# Reshaping a nanobody's interface with thioredoxin

The starting design is a nanobody (VHH) modelled against the active-site region of thioredoxin, a small protein that reduces disulfide bonds.

Target sequence: MTKYIKDINDTSFDKDVLKSKLPVLVDFWAGWCVPCKTVSIILDEISKKYINKIKIVKINVDLNKIVPEKFNIRGIPTLILFKNGKNIAQKVGSLTKNELISFIDNNI

Starting nanobody: EVQLVESGGGLVQPGRSLTLSCAASGFTISDYTMGWYRQAPGKQRELVAAIDSTGTVYADSVKGRFTISRDNAKNSIYLQMNSLRPEDTALYYCAAKRYRGLRGYWGQGTQVTVSS

Predicted structure:
Amino acid sequence: MTKYIKDINDTSFDKDVLKSKLPVLVDFWAGWCVPCKTVSIILDEISKKYINKIKIVKINVDLNKIVPEKFNIRGIPTLILFKNGKNIAQKVGSLTKNELISFIDNNI
Amino acid sequence: EVQLVESGGGLVQPGRSLTLSCAASGFTISDYTMGWYRQAPGKQRELVAAIDSTGTVYADSVKGRFTISRDNAKNSIYLQMNSLRPEDTALYYCAAKRYRGLRGYWGQGTQVTVSS
């Protein structure tokens, strides 16, 4: 985990995501998920580019059940971009670095 | 009927090696992410290693010592455990999981004890 990406849980989700002043990119992942590792590496690589533009957080779906159920997470990896407490964009499955950058840039 | 049956556990001395096996029936392992988990007394169950068609992941504590592999013809996965330490003592579980649905199958576990 880089210093720009925070692990969150069910109890901190409201504060860290829904009440955030910046848009928040949420990575839903699990340790057994091989393509989730690829997404995590890409997030680490781009995180400096988005300092003060978005907040990037990760939530482990094996350790946290409430938030994934609330947002109907049926597959991983899943990325959701939140803005003003609302899900404004969602991507299920792995993606390339350029696809991730486009996903963020097109929605902020 | 889906079953995952672990075998190969036992008592071994520190520094020795052990191979765990997990035989699956009732489904084809190539369609799943297969993994090994362990639970020591008083601790939470933790991922040890996982494998799918694209690659592998390992817990940091076992990297370089443990190797997961799969044999699709035998519908089985394996865990080669080298340079065993007392802290590797745990009940080891085989699991099958999917990226969609997030439900999985679990075995009953096989005990590994590393002790002088």
């Amino acid at each position: 985990m880089t210093k720009y990406i925070k692990d969150i849980n069910d109890t901190s989700f409201d504060k860290d995501v829904l009440k955030s002043k910046l848009p928040v990119l949420v990575d839903f992942w699990a340790g057994w998920c091989v393509p989730c590792k690829t997404v995590s590496i890409i997030l680490d690589e781009i995180s400096k580019k988005y300092i003060n533009k978005i907040k990037i957080v990760k939530i482990n779906v094996d350790l946290n059940k409430i938030v994934p159920e609330k947002f109907n997470i049926r597959g991983i990896p899943t990325l959701i971009l939140f803005k003003n407490g609302k899900n404004i964009a969602q991507k299920v499955g792995s993606l390339t670095k350029n696809e991730l950058i486009s996903f963020i840039d097109n929605n902020i | 009927e889906v079953q995952l049956v672990e075998s190969g556990g036992g008592l071994v001395q520190p520094g020795r090696s052990l191979t765990l096996s997990c035989a699956a029936s009732g489904f084809t392992i190539s369609d799943y992410t297969m993994g090994w988990y362990r639970q020591a007394p008083g601790k939470q169950r933790e991922l040890v290693a996982a494998i799918d068609s694209t690659g592998t992941v390992y817990a940091d504590s076992v990297k370089g010592r443990f190797t997961i592999s799969r044999d699709n013809a035998k519908n089985s996965i394996y865990l080669q455990m080298n340079s065993l330490r007392p802290e590797d003592t745990a009940l080891y579980y085989c699991a099958a999981k999917r990226y969609r649905g997030l439900r999985g199958y679990w075995g009953q576990g096989t005990q590994v004890t590393v002790s002088s």

Numbering runs sequentially along each chain, without an antibody scheme. All structures and changes in binding are computed, not measured.

The starting interface centres on target W32, which is surrounded by binder T33 (CDR1), A50 (CDR2), K97, Y99 and L102 (CDR3), and framework residues Y37 and L47. In CDR2, D52 and V57 rest against target V34. CDR3 adds a salt bridge from K97 to target D62, and backbone hydrogen bonds from Y99 to target I76 and from G101 to target R74.

Each trial modifies the parent sequence, meaning the best design so far, and is compared with it.

## Trial 1: V57L and Y99R

Incorporating V57L and Y99R is predicted to boost affinity. In CDR2, the longer leucine keeps target V34 and trades target K37 for W32. In CDR3, arginine retains tyrosine's contacts with target W32, C33 and P35 and the backbone hydrogen bond to I76, which it now also packs against. Binder L47 loses target G31. Added nonpolar contact may explain the gain, though neither substitution is isolated. Both carry forward.

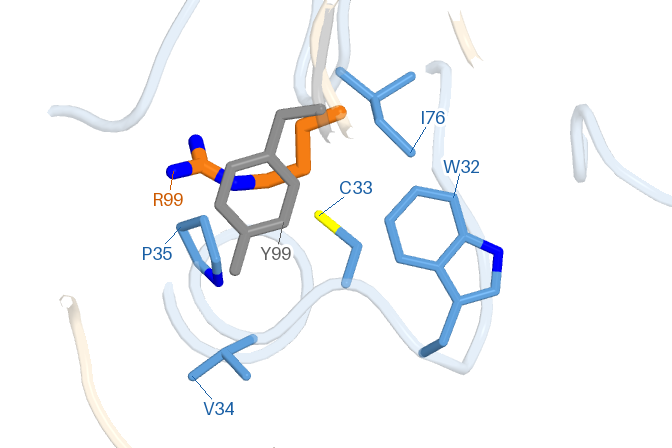
Y99R near target W32, P35 and I76, with the old side chain gray, the new one orange and target residues blue. Throughout, dashed lines are the polar contacts of just the one model drawn; the text follows the consensus of the predictions, so the two can differ.

## Trial 2: K97G and R99Y

Assuming the binder acquires K97G and R99Y, the complex is predicted to be far less stable. The variant cannot be placed reliably, so its contacts are unknown. R99Y merely restores the starting residue, whereas glycine removes a side chain that lies against target W32 and may loosen CDR3. The parent sequence stays.

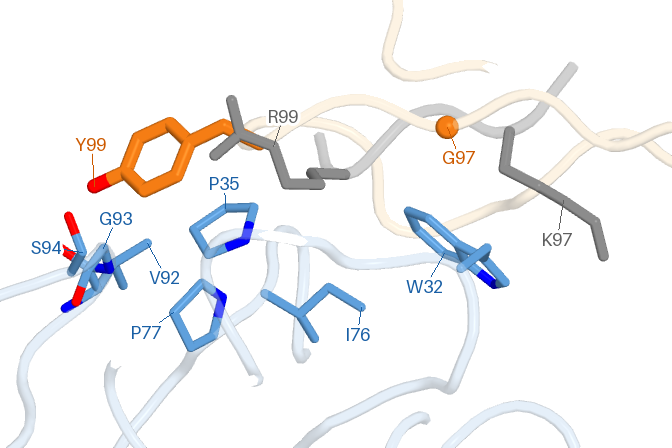
R99Y and K97G with target W32, P35 and I76.

## Trial 3: T54K and R98Q

In this model, T54K and R98Q appear to leave the nanobody worse at binding. In the parent, T54 in CDR2 only grazes target V34 and P35, and R98 in CDR3 grazes target W32. These light contacts do not explain the loss, and the variant has no dependable pose. Neither substitution is kept.

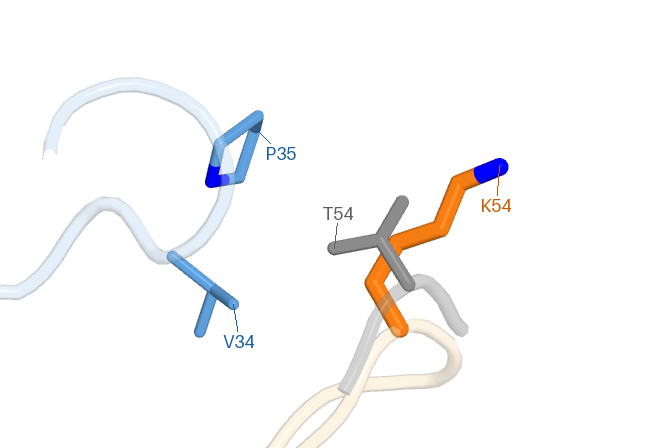
T54K beside target V34 and P35.

## Trial 4: T54Q and G55K

Introducing T54Q and G55K is expected to reduce affinity sharply. Both CDR2 positions lie at the rim of the interface, near target V34. Glycine permits backbone angles that other residues resist, so replacing it may distort the loop, but the variant's placement is too uncertain to tell. The pair is dropped.

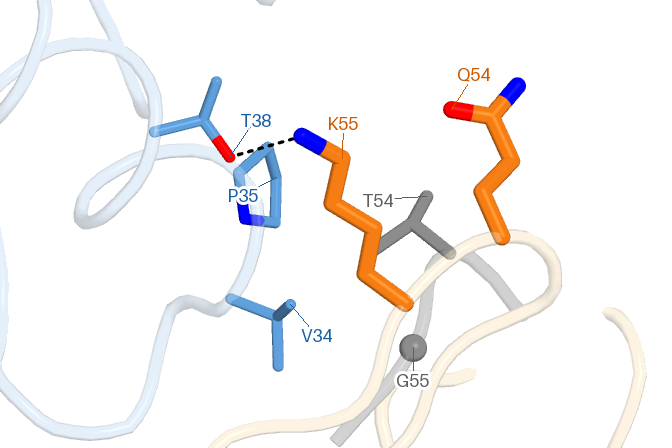
G55K and T54Q near target V34, P35 and T38.

## Trial 5: K97I and R98I

With K97I and R98I, the modelled complex is much less stable. No trustworthy pose emerges. In the parent, the flexible K97 lies against target W32, which R98 only brushes. Two adjacent isoleucines, branched close to the backbone, may fit poorly here, and they also remove two charges from CDR3. The parent sequence is retained.

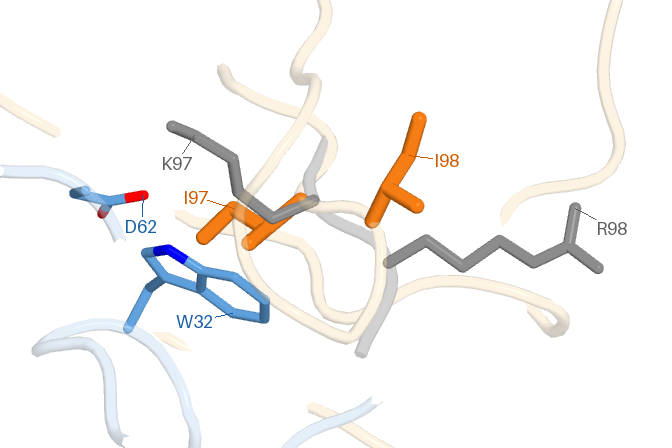
K97I and R98I laid onto the parent's pose, with target W32 and D62.

## Trial 6: G55Y and L102Y

In the prediction, G55Y and L102Y make the nanobody far worse at binding. Binder L102 fits against target W32 and I76 in the parent, while G55 hardly reaches target V34. A bulky ring could crowd either site, although there is no reliable pose to confirm this. Both are discarded.

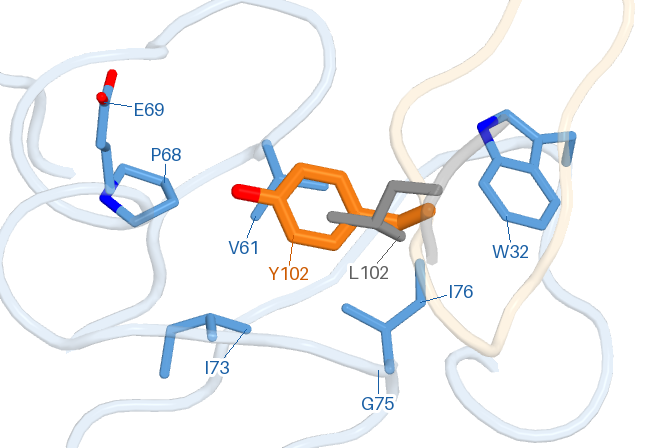
L102Y among target W32, V61, I73 and I76.

## Trial 7: K97H and R99Y

Incorporating K97H and R99Y is predicted to raise affinity. Histidine keeps the contact with target W32, while position 99 moves away from target W32, C33 and P35. Its tyrosine lies against target V61, I73, R74, G75 and I76 and hydrogen-bonds to the I73 backbone. This patch of aliphatic side chains and exposed backbone suits a ring with a polar tip.

Binder R100 gains a salt bridge to target E69 and a hydrogen bond to the target I73 backbone. Meanwhile, binder L47 loses target W32, L102 loses target I76, and G101 loses its bond to target R74.

This variant differs from that of trial 2 only at position 97, so histidine clearly outperforms glycine there, perhaps by bracing its ring against the tryptophan. Both substitutions enter the parent sequence.

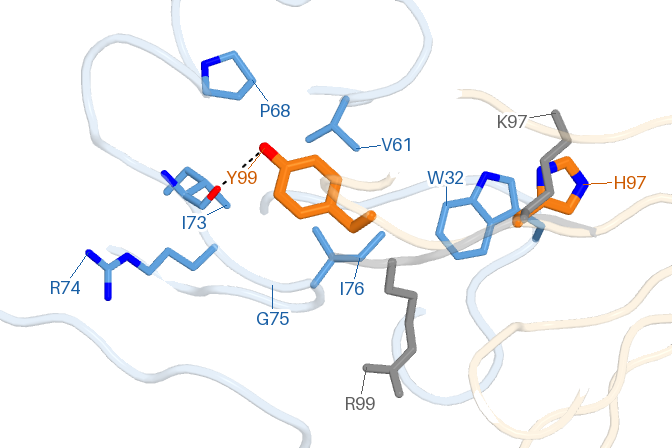
R99Y and K97H, with the old binder laid onto the new pose beside target W32, V61, I73 and I76.

## Trial 8: R100E and L102V

Once the binder acquires R100E and L102V, the complex is computed to be more stable. Glutamate gives up arginine's bonds to target E69 and I73 and makes no lasting contact of its own. At position 102, neither leucine nor valine steadily touches the target. The contacts therefore do not explain the gain. Both CDR3 substitutions carry forward.

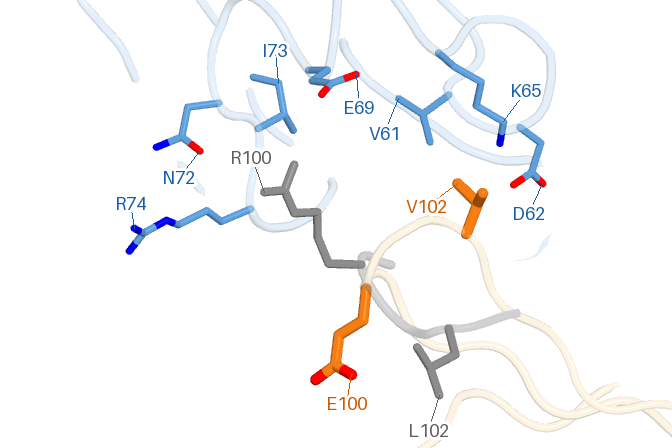
R100E and L102V near target V61, K65, E69 and I73.

## Trial 9: L57V and V102L

In this model, the reversions L57V and V102L appear to weaken binding greatly. V57 still meets target V34, L102 reaches target W32, G75 and I76, and binder A50 gains target W32. However, binder Y99 shifts toward target W32 and C33, losing V61, I73 and its hydrogen bond. That displacement may outweigh the added packing. The parent sequence stands.

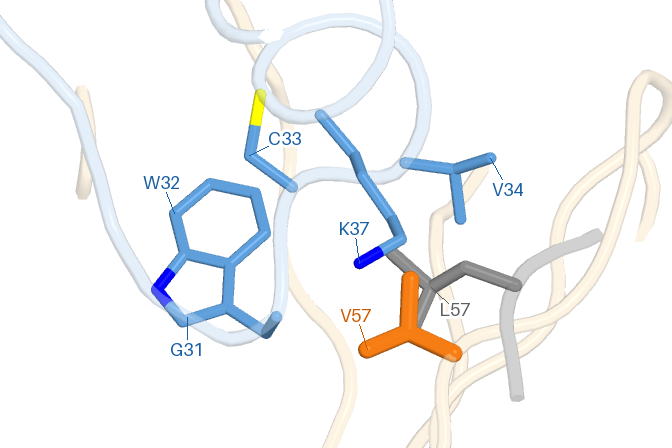
L57V with target W32, V34 and K37.

## Trial 10: H97R and V102L

Introducing H97R and V102L is predicted to cut affinity substantially. R97 stays against target W32 and adds a salt bridge to target D62, while L102 gains target V61 and I76. These apparently useful contacts leave the loss unexplained. V102L is shared with trial 9, which makes it a suspect without isolating it. Neither is kept.

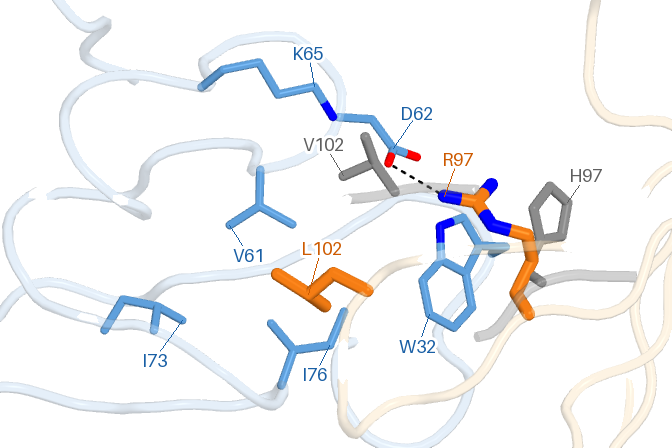
H97R and V102L with target W32, V61, D62 and I76.

## Trial 11: H97M and V102K

Assuming the binder acquires H97M and V102K, the complex is expected to be about as stable as before. Methionine takes over histidine's contact with target W32, and binder L47 regains that residue. K102, like valine, has no persistent contact. Methionine's pliable, sulfur-containing side chain often suits aromatic rings, which may let it stand in here. Without a gain, the parent sequence stays.

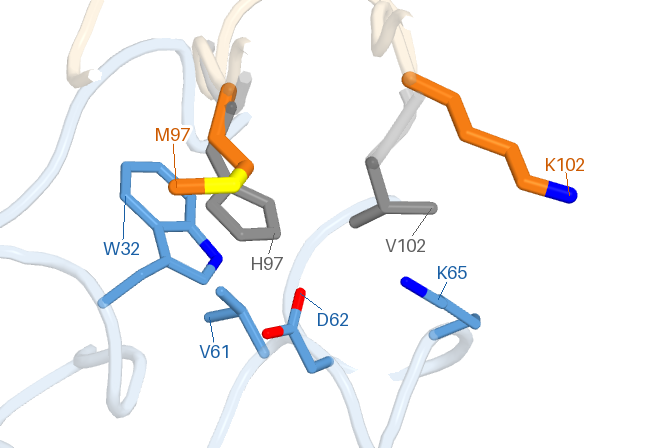
H97M and V102K near target W32, V61, D62 and K65.

## Trial 12: T54I and T56Q

As modelled, T54I and T56Q leave the nanobody worse at binding. I54 loses threonine's faint touch on target V34 and P35, and Q56 skims target V34 just as T56 does. Neither larger CDR2 side chain adds packing, and such small contact changes offer no clear cause. Both are set aside.

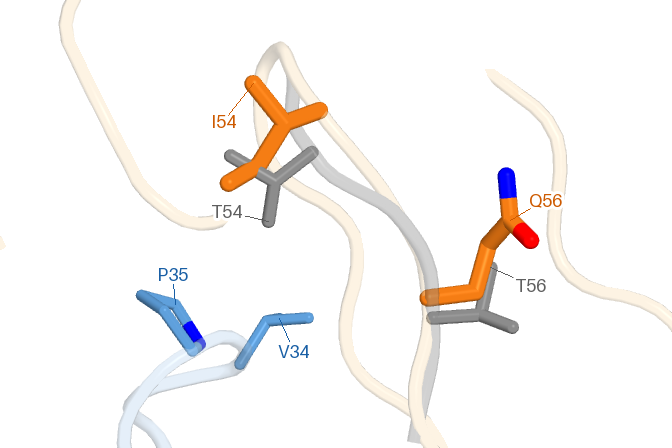
T54I and T56Q beside target V34 and P35.

## Trial 13: A50M and Y99D

Incorporating A50M and Y99D is predicted to reduce affinity severely. The variant has no credible pose. Aspartate would put a short, charged group where tyrosine covers target V61, I73 and I76. Methionine may also crowd target W32 and V34, which the small A50 just reaches. Either could be responsible, and neither carries forward.

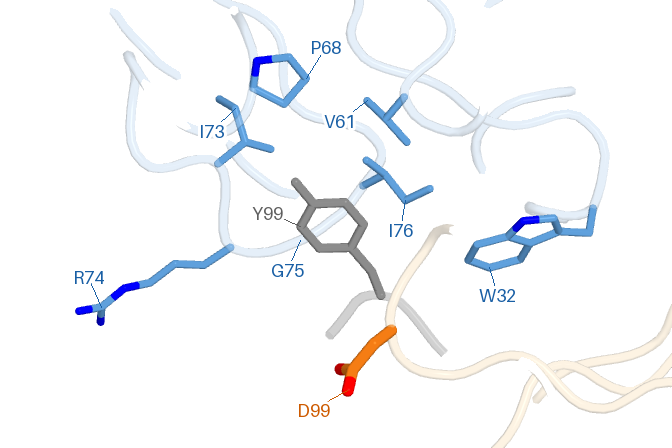
Y99D laid onto the parent's pose, with target V61, I73, R74, G75 and I76.

## Trial 14: L57V and G101V

With L57V and G101V, the computed complex is far less stable. V57 keeps target V34, V101 in CDR3 brushes target V61, K65 and I73, and binder L47 and A50 gain contacts around target W32. As in trial 9, binder Y99 loses target V61, I73 and its hydrogen bond. Both trials include L57V, suggesting that leucine helps maintain the orientation that seats Y99. The parent sequence is unchanged.

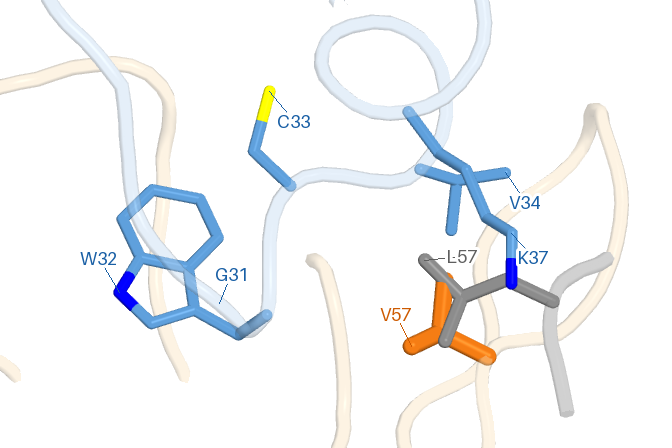
L57V near target G31, W32 and V34.

## Trial 15: T56S and R98D

In this model, T56S and R98D appear to make binding much weaker. Serine preserves the marginal contact with target V34, while D98 loses arginine's light touch on target W32. Binder A50 gains target W32, and framework K63 approaches the likewise positive target K37. That repulsion, or the charge reversal within CDR3, may contribute. The pair is rejected.

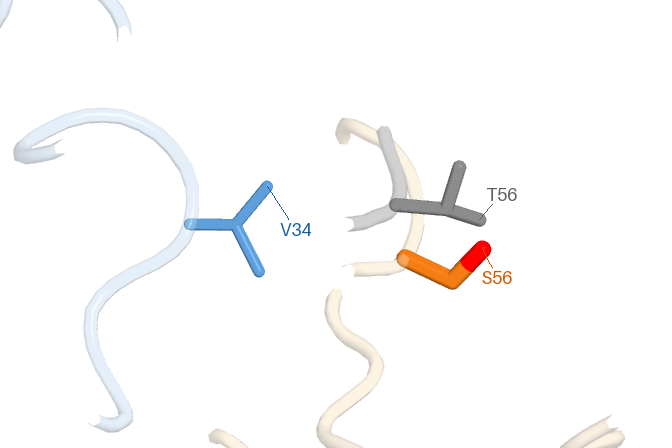
T56S beside target V34.

## Trial 16: T33S and Y99M

Introducing T33S and Y99M is expected to lower affinity. S33 still packs against target W32 and adds a hydrogen bond to its backbone. M99 covers the same target residues as tyrosine but lacks the bond to target I73. Losing that bond and the broad ring may cost more than serine supplies. The parent sequence is retained.

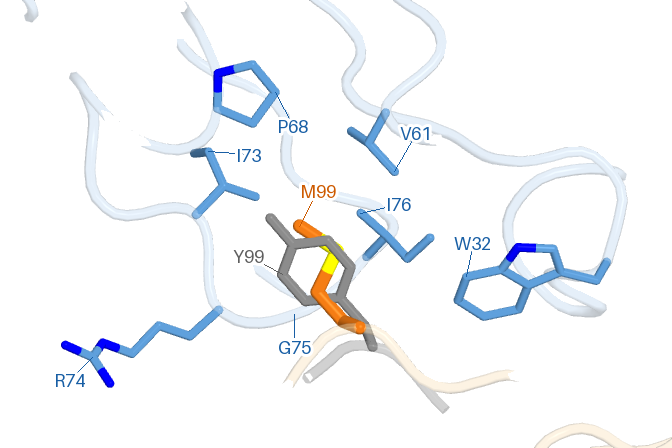
Y99M with target V61, I73, R74, G75 and I76.

## Trial 17: Y99M and V102F

If the binder acquires Y99M and V102F, the complex is predicted to be less stable. M99 again keeps the packing without the hydrogen bond to target I73, and F102 finds no steady partner despite its size. The repeated loss supports a preference for tyrosine at 99, although Y99M is not tested alone. Neither substitution is kept.

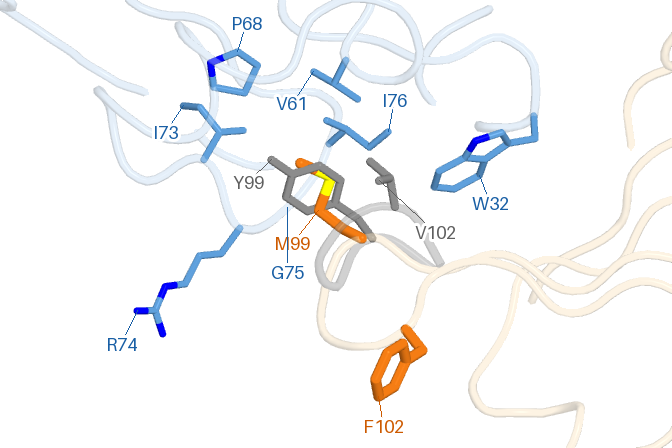
Y99M and V102F near target W32, V61, I73 and I76.

## Trial 18: T33V and H97L

In the prediction, T33V and H97L leave the nanobody far worse at binding. Both parent residues contact target W32, and both replacements remove polar groups while roughly preserving size. Shape or polarity may therefore matter beyond simple hydrophobicity, though the variant's pose is too uncertain to check. Both are dropped.

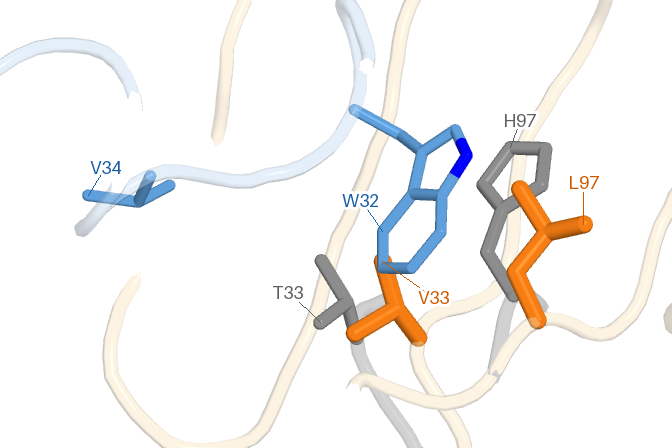
T33V and H97L with target W32 and V34.

## Trial 19: T33Y and H97I

Incorporating T33Y and H97I is predicted to reduce affinity greatly. The same two partners of target W32 change, again with no reliable placement. Tyrosine may be too large for position 33, and isoleucine at 97 accompanies a large loss, as in trial 5. The parent sequence stays.

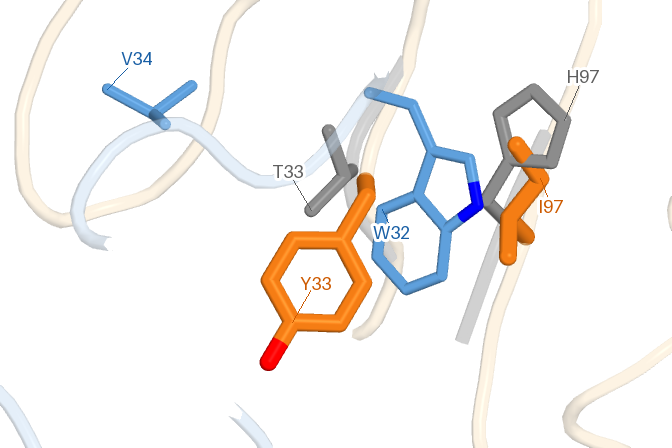
T33Y and H97I laid onto the parent's pose, with target W32 and V34.

## The final design

The best design comes from trial 8 and differs from the start by V57L, K97H, R100E and L102V. It is predicted to bind far better than the starting nanobody, with moderate confidence in its modelled interface.

Final sequence: EVQLVESGGGLVQPGRSLTLSCAASGFTISDYTMGWYRQAPGKQRELVAAIDSTGTLYADSVKGRFTISRDNAKNSIYLQMNSLRPEDTALYYCAAHRYEGVRGYWGQGTQVTVSS

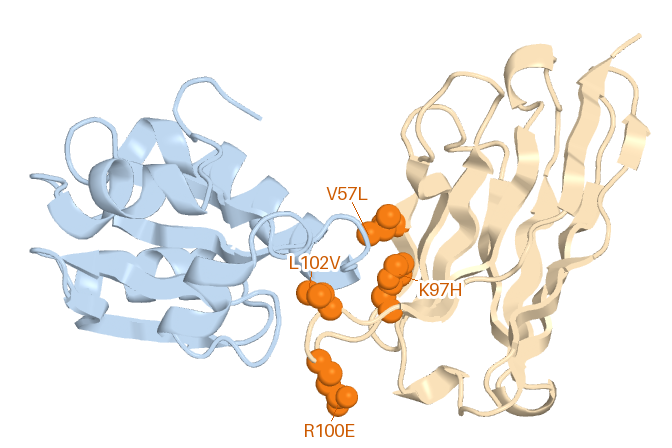
The whole final complex, with the target pale blue, the binder pale orange and side chains that differ from the start as orange spheres.

## What this target wants from a binder

The predictions favor an interface carried by binder T33 and H97 against target W32, binder D52 and L57 against target V34, and binder Y99 across target V61 and I73 through I76.

At binder position 99, they favor tyrosine, seated to hydrogen-bond with the target I73 backbone. Position 57 does better with leucine than valine, and position 33 with the small, polar threonine. Position 97 suits histidine, with methionine apparently tolerated. D52 is never varied, so its preferences are unknown. E100 and V102 are favored as a pair despite lacking steady contacts.

The predictions argue against glycine, arginine or branched aliphatic residues at 97, methionine or aspartate at 99, larger residues at 54 through 56, replacing R98, and restoring leucine at 102. Because substitutions come in pairs, most of these preferences are inferences. Extra packing or a new salt bridge does not by itself improve predicted binding, and variants that pull Y99 away from target V61 and I73 fare poorly even when they gain contacts elsewhere.